Biochemist: The target is the pyocin activator protein PrtN: MKQISTFFALMAEFGTAEIPLEDVCEKFFGLKPDMAKKRAARQQLPVTAYRAGTQKSPWLVSAQDLANYIDDQRRKARREWDQVNAA

The starting binder is: SEVEEEFQSLAEELEEAGANPSAVREAVRKLIRLYIRVQEESGEDLDRYLRIMLSAIRAAIERLRKRKPTERTRRLLRFLEAAYAKLEEYAED

Here is the predicted structure of the unmutated complex.
Amino acid sequence: MKQISTFFALMAEFGTAEIPLEDVCEKFFGLKPDMAKKRAARQQLPVTAYRAGTQKSPWLVSAQDLANYIDDQRRKARREWDQVNAA
Amino acid sequence: SEVEEEFQSLAEELEEAGANPSAVREAVRKLIRLYIRVQEESGEDLDRYLRIMLSAIRAAIERLRKRKPTERTRRLLRFLEAAYAKLEEYAED
């Protein structure tokens, strides 16, 4: 069975390739919006965040970068699961 | 089939959206969601549905390329082009 890419699923959910940080920060980074914005300004998020235009523009993350991060987290979790269950 | 009729109805919605950014974005989102649902629930050959989606999205890209370039139009084109490219990958596999 062919698996739908994480990138495509994100586009289906959000309808854009440039996703507002505040819409994803709790689910994928475990951060409330205020903390996520502080981390974005300090370059301390797991993916690049940017503002298009002025400082009153929302913080955005690339759907592709977020998809890569999600896939990496799934691979890491799978390896840890396999290590615990190998003994 | 009923599933093919759903795809055709959404493709018509995308055509009716013309170059309206909100309507185009929503119609494409619905098409993608329908594809994901069908892929998860069906063992059918999805190539016919992919062709319907690709044709409708290409037409939308062409309509929007004729518009005056604004940031809203550029972002919508990037979304459409990304969706088109990913669906092409599925059609080739």

Structural biologist: Every structure and effect on binding here comes from computation rather than experiment.

Biochemist: Binder Arg25, on helix 2, hydrogen-bonds to the backbone of target Gly15. Is binding better after R25H?

Structural biologist: No, it's predicted to be far worse. The variant has no reliable placement on the target. Histidine may be too short to reach that backbone.

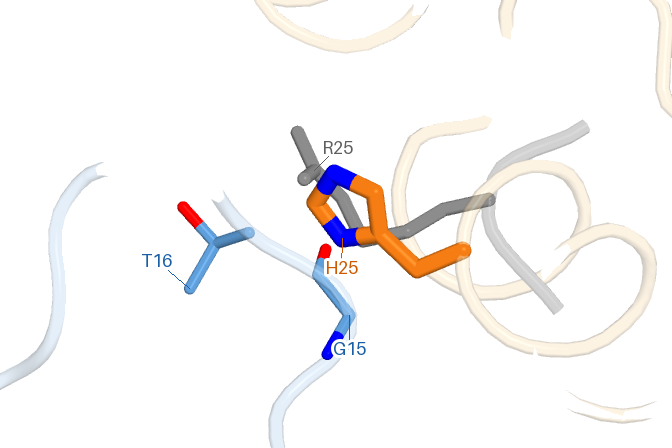
R25H overlaid on the earlier pose near Gly15 and Thr16, with the old side chain gray, the new one orange and target residues blue. In every panel, a dashed line is a polar contact in that particular model; the text goes by what most predictions agree on, which may be fewer bonds.

Biochemist: Tyr90, on helix 4, lies against target Ile4 and Phe8 and hydrogen-bonds with Lys2 and Ser5. Does Y90W make binding worse or better?

Structural biologist: Much worse, most likely. The predicted arrangement becomes uncertain, perhaps because the larger ring cannot fit beside Phe8.

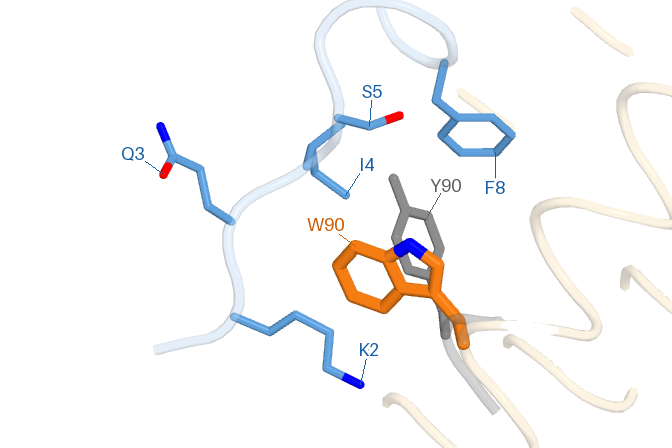
Y90W overlaid on the earlier pose near target Lys2, Ile4, Ser5 and Phe8.

Biochemist: Ile32, on helix 2, rests on target Phe8 and Ala12. Does I32V compromise binding?

Structural biologist: Yes, severely, in the prediction. No convincing complex emerges. Valine is a carbon smaller and may leave a gap in this hydrophobic contact.

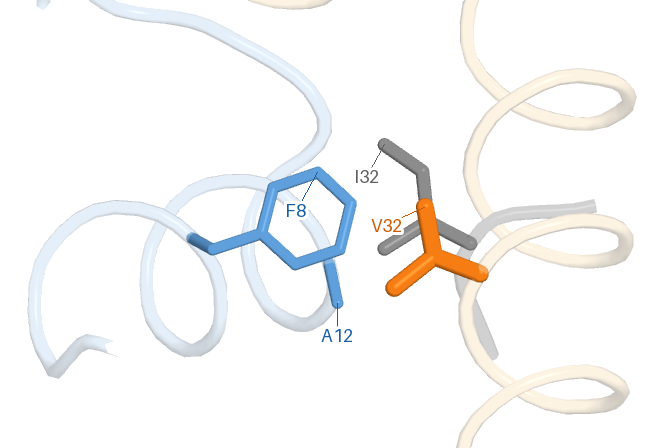
I32V overlaid on the earlier pose near target Phe8 and Ala12.

Biochemist: Glu89, on helix 4, only grazes target Lys2. Is E89D worth pursuing?

Structural biologist: No, it's predicted to bind worse, and its placement is doubtful. So faint a contact explains little, though aspartate generally suits helices less than glutamate.

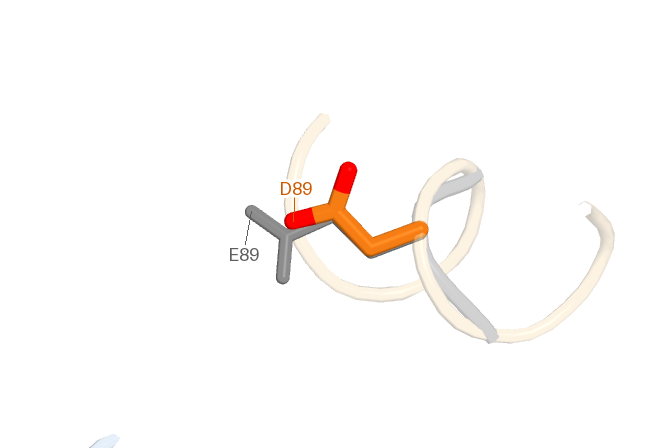
E89D, with no target residue close enough to draw.

Biochemist: Arg29, on helix 2, covers target Ala12 and Gly15 and hydrogen-bonds to the Ala12 backbone. True or false: R29Y strengthens binding.

Structural biologist: False; predicted binding gets far weaker, with no dependable pose. A rigid ring may be unable to offer that hydrogen bond as a flexible chain does.

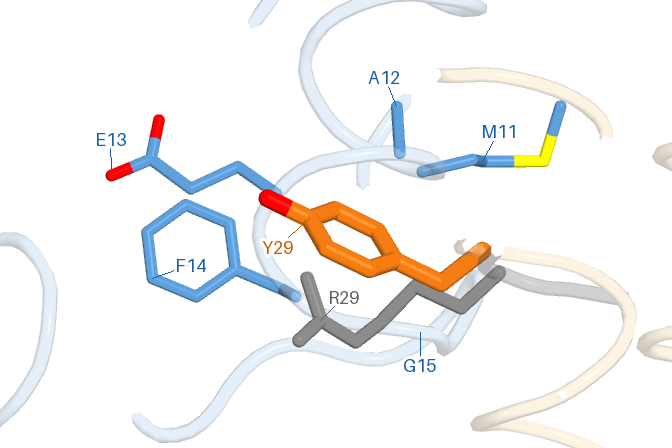
R29Y overlaid on the earlier pose near target Ala12, Glu13 and Gly15.

Biochemist: Lys86, on helix 4, leans on target Ser5 and Phe8. Would K86N be preferred over the best design so far?

Structural biologist: No, the starting design is predicted to bind better. The variant's position is unresolved. Asparagine lacks lysine's long hydrocarbon stem, which probably helps cover Phe8.

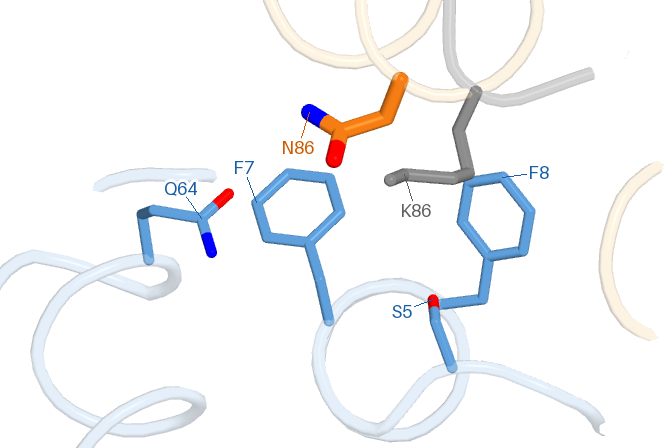
K86N near target Ser5, Phe7 and Phe8.

Biochemist: Arg33, on helix 2, just brushes target Ala12. Is binding better after R33E, or not?

Structural biologist: It's not; the prediction is much worse and gives no trustworthy pose. That light contact doesn't explain it, though the new negative charge might repel target Glu13.

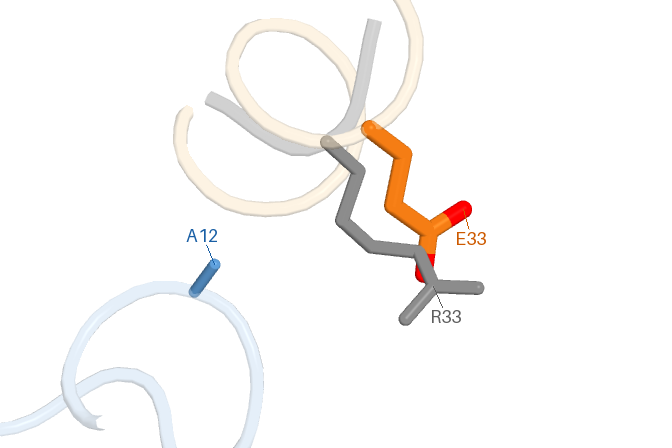
R33E overlaid on the earlier pose near target Ala12.

Biochemist: Arg78, on helix 4, forms a salt bridge with target Glu18. Which way does binding go with R78K?

Structural biologist: Worse, most likely. The complex can't be modelled with confidence. Lysine keeps the charge, so arginine's reach and forked, hydrogen-bonding tip may matter.

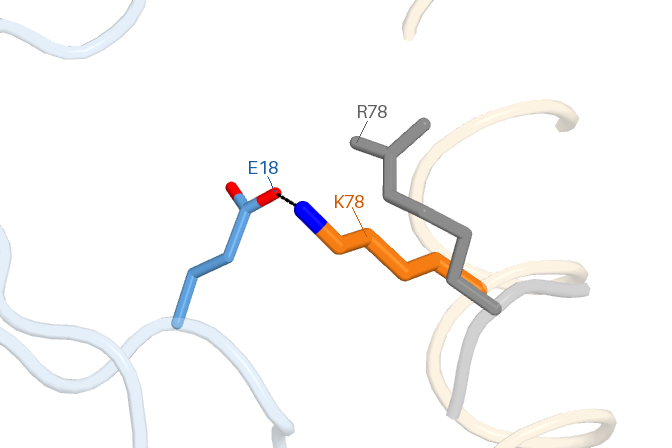
R78K near target Glu18.

Biochemist: On helix 4, Leu87 touches target Phe8, while Tyr90 contacts Lys2, Ile4, Ser5 and Phe8. Do L87T and Y90I together compromise binding?

Structural biologist: No, they're a predicted improvement, and both carry forward. Thr87 scarcely meets Phe8, and Ile90 keeps only the Phe8 contact. Binder Tyr35 shifts from Ile4 to Phe8, Met53 reaches Phe8 and Glu40 meets Ile4, while Gln39 loses its hydrogen bond to Lys2. Smaller side chains may let the binder settle differently around Phe8, but neither swap can be credited alone.

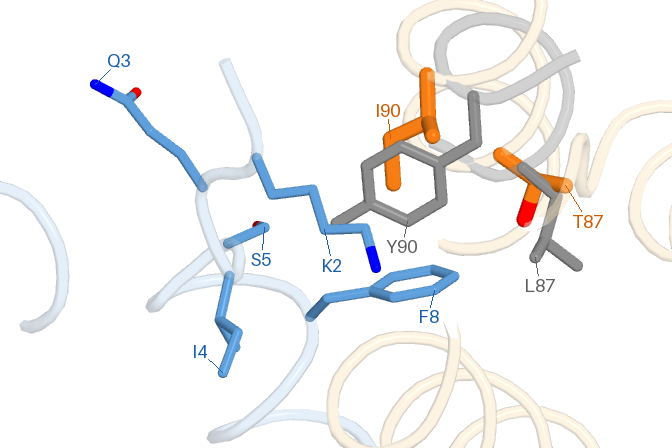
L87T and Y90I near target Lys2, Ile4, Ser5 and Phe8.

Biochemist: In that design, Arg29 lies over target Ala12 and Gly15 and hydrogen-bonds to the backbones of Ala12 and Glu13. Is R29Q worth pursuing?

Structural biologist: Yes, it's predicted to bind better and becomes the best design so far. Gln29 keeps the Ala12 hydrogen bond and the Gly15 contact. Binder Arg25 now also rests on Gly15, though Ala82 leaves target Met11. Glutamine may supply the useful hydrogen bond with less crowding.

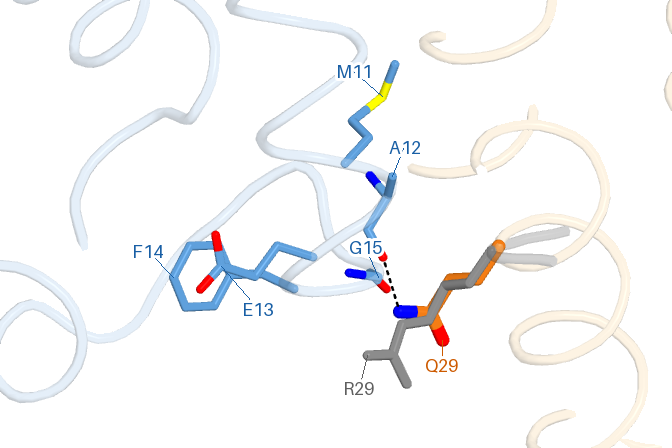
R29Q near target Ala12, Glu13 and Gly15.

Biochemist: Ala56, on helix 3, makes no consistent contact with the target. True or false: A56I strengthens binding.

Structural biologist: False; modelled binding is far weaker, and the pose is uncertain. Target contacts offer no explanation; the added bulk might disturb the binder's own helix packing.

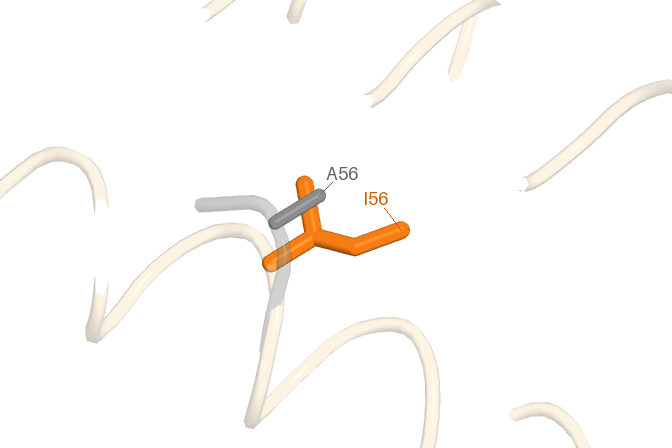
A56I, with no target residue close enough to draw.

Biochemist: Phe79, on helix 4, sits against target Met11, Gly15 and Thr16. Would F79I be preferred over the best design so far?

Structural biologist: No, the phenylalanine version is predicted to bind better. Ile79 only skims Met11, Thr16 and Ala17. Binder Ile32 gains Met11, but Arg25 loses its Gly15 hydrogen bond, Ile36 leaves Ala9 and Gln39 leaves Ile4. A flat ring probably covers this patch better than a short, branched chain.

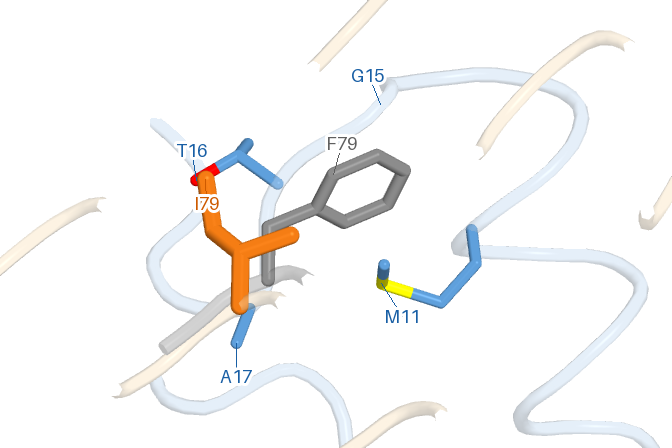
F79I near target Met11, Gly15, Thr16 and Ala17.

Biochemist: Gln29 hydrogen-bonds to target Ala12 and touches Gly15, and Asp93, at the binder's tail, touches target Lys2. Is binding better after Q29T with D93W?

Structural biologist: No, it's predicted to be far worse. Thr29 touches Ala12 without the hydrogen bond, Trp93 finds no lasting contact, and binder Arg25 no longer rests against Gly15. Threonine may be too short, and tryptophan removes a negative charge near Lys2; either could be responsible.

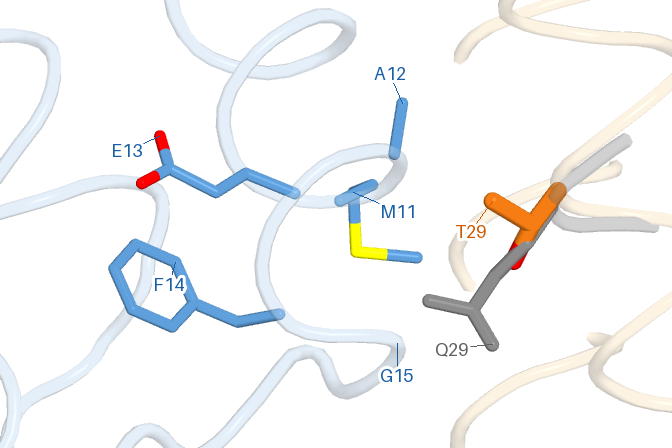
Q29T near target Ala12, Glu13 and Gly15.

Biochemist: Back to Phe79, on target Met11, Gly15 and Thr16. Does F79W make binding worse or better?

Structural biologist: Much worse, most likely. Trp79 keeps those contacts and adds Ala17, while binder Ile36 loses target Phe8. The larger ring may nudge the partners out of alignment. With isoleucine also predicted to be weaker, this site seems to suit phenylalanine's size and shape.

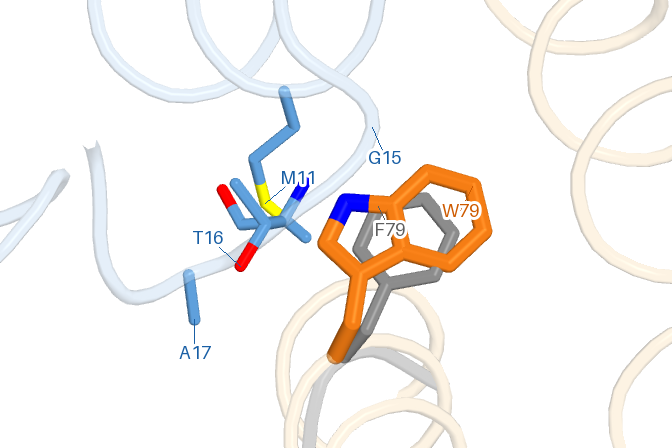
F79W near target Met11, Gly15, Thr16 and Ala17.

Biochemist: Gln29 contacts target Ala12 and Gly15, and Ala83, on helix 4, touches target Met11. Do Q29F and A83R together compromise binding?

Structural biologist: Yes, heavily, according to the prediction, which yields no credible pose. Phenylalanine's side chain cannot donate the hydrogen bond, and arginine may crowd Met11. Their effects can't be separated.

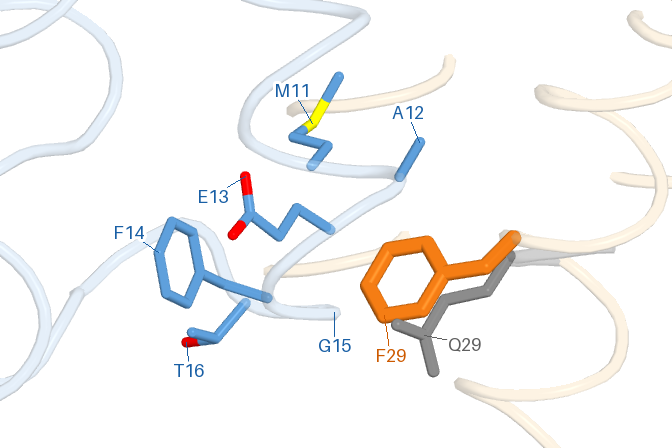
Q29F overlaid on the earlier pose near target Met11, Ala12 and Gly15.

Biochemist: Ile90 rests on target Phe8. Is I90L worth pursuing?

Structural biologist: Not for binding; it's predicted to be about the same, so Ile90 stays. Leucine also meets Phe8, suggesting that either medium-sized aliphatic chain serves here.

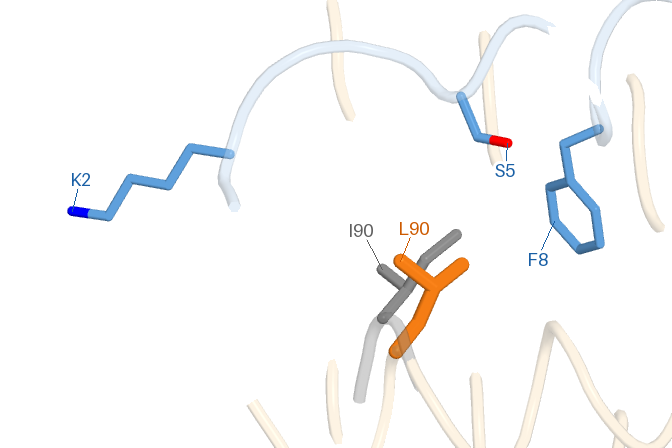
I90L near target Lys2, Ser5 and Phe8.

Biochemist: Ile32 lies against target Phe8 and Ala12. True or false: I32L strengthens binding.

Structural biologist: True, predicted binding improves, and the swap is kept. Leu32 holds both contacts and adds Met11. Binder Gln29 and Arg33 gain hydrogen bonds to the target's Glu13 backbone, and Tyr35 regains Ile4, though Glu40 leaves Ile4 and Met53 and Lys86 leave Phe8. Leucine branches farther from the backbone, so it probably fills space that isoleucine, and especially valine, leave open.

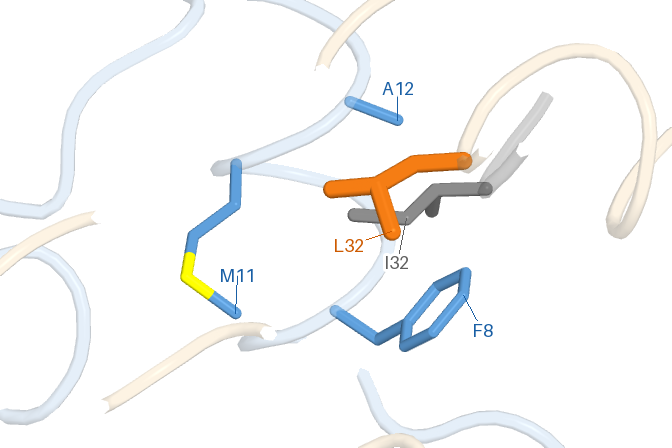
I32L near target Phe8, Met11 and Ala12.

Biochemist: Which design is best overall?

Structural biologist: The one carrying R29Q, I32L, L87T and Y90I. It has a confidently modelled interface and is predicted to bind far better than the start. Its sequence is: SEVEEEFQSLAEELEEAGANPSAVREAVQKLLRLYIRVQEESGEDLDRYLRIMLSAIRAAIERLRKRKPTERTRRLLRFLEAAYAKTEEIAED

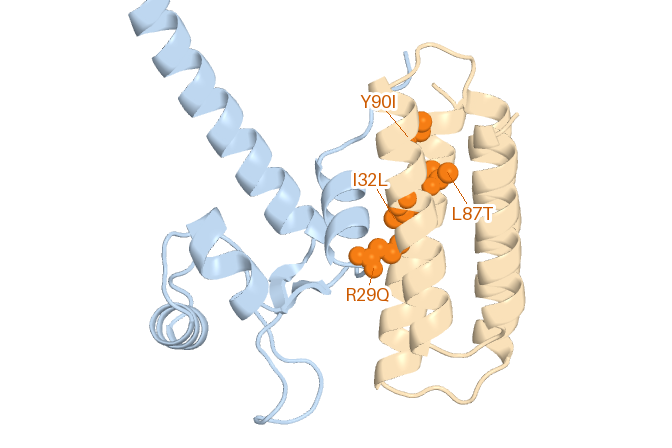
The whole final complex, target pale blue and binder pale orange, with side chains that differ from the start as orange spheres.

Biochemist: What does this target want from a binder?

Structural biologist: The predictions favor closely fitted hydrophobic side chains over target Ile4, Phe7, Phe8, Met11 and Ala12. On the binder, that means leucine at 32, phenylalanine at 79, and isoleucine or leucine at 90 alongside Thr87, supported by Tyr35, Ile36, Ala82 and the stem of Lys86.

Around that patch, they favor long, flexible hydrogen-bond donors: binder Arg25, Gln29 and Arg33 reach the target's backbone at Ala12, Glu13 and Gly15. Binder Arg75 and Arg78 pair with target Glu18, while Asp47 pairs with target Lys2.

They disfavor tryptophan at binder positions 79 and 90, a ring at 29, glutamate at 33, and the shorter replacements tried at 25, 32, 78, 79 and 86. Even positions with little or no target contact deserve care: the predictions prefer keeping binder Ala56 and Glu89.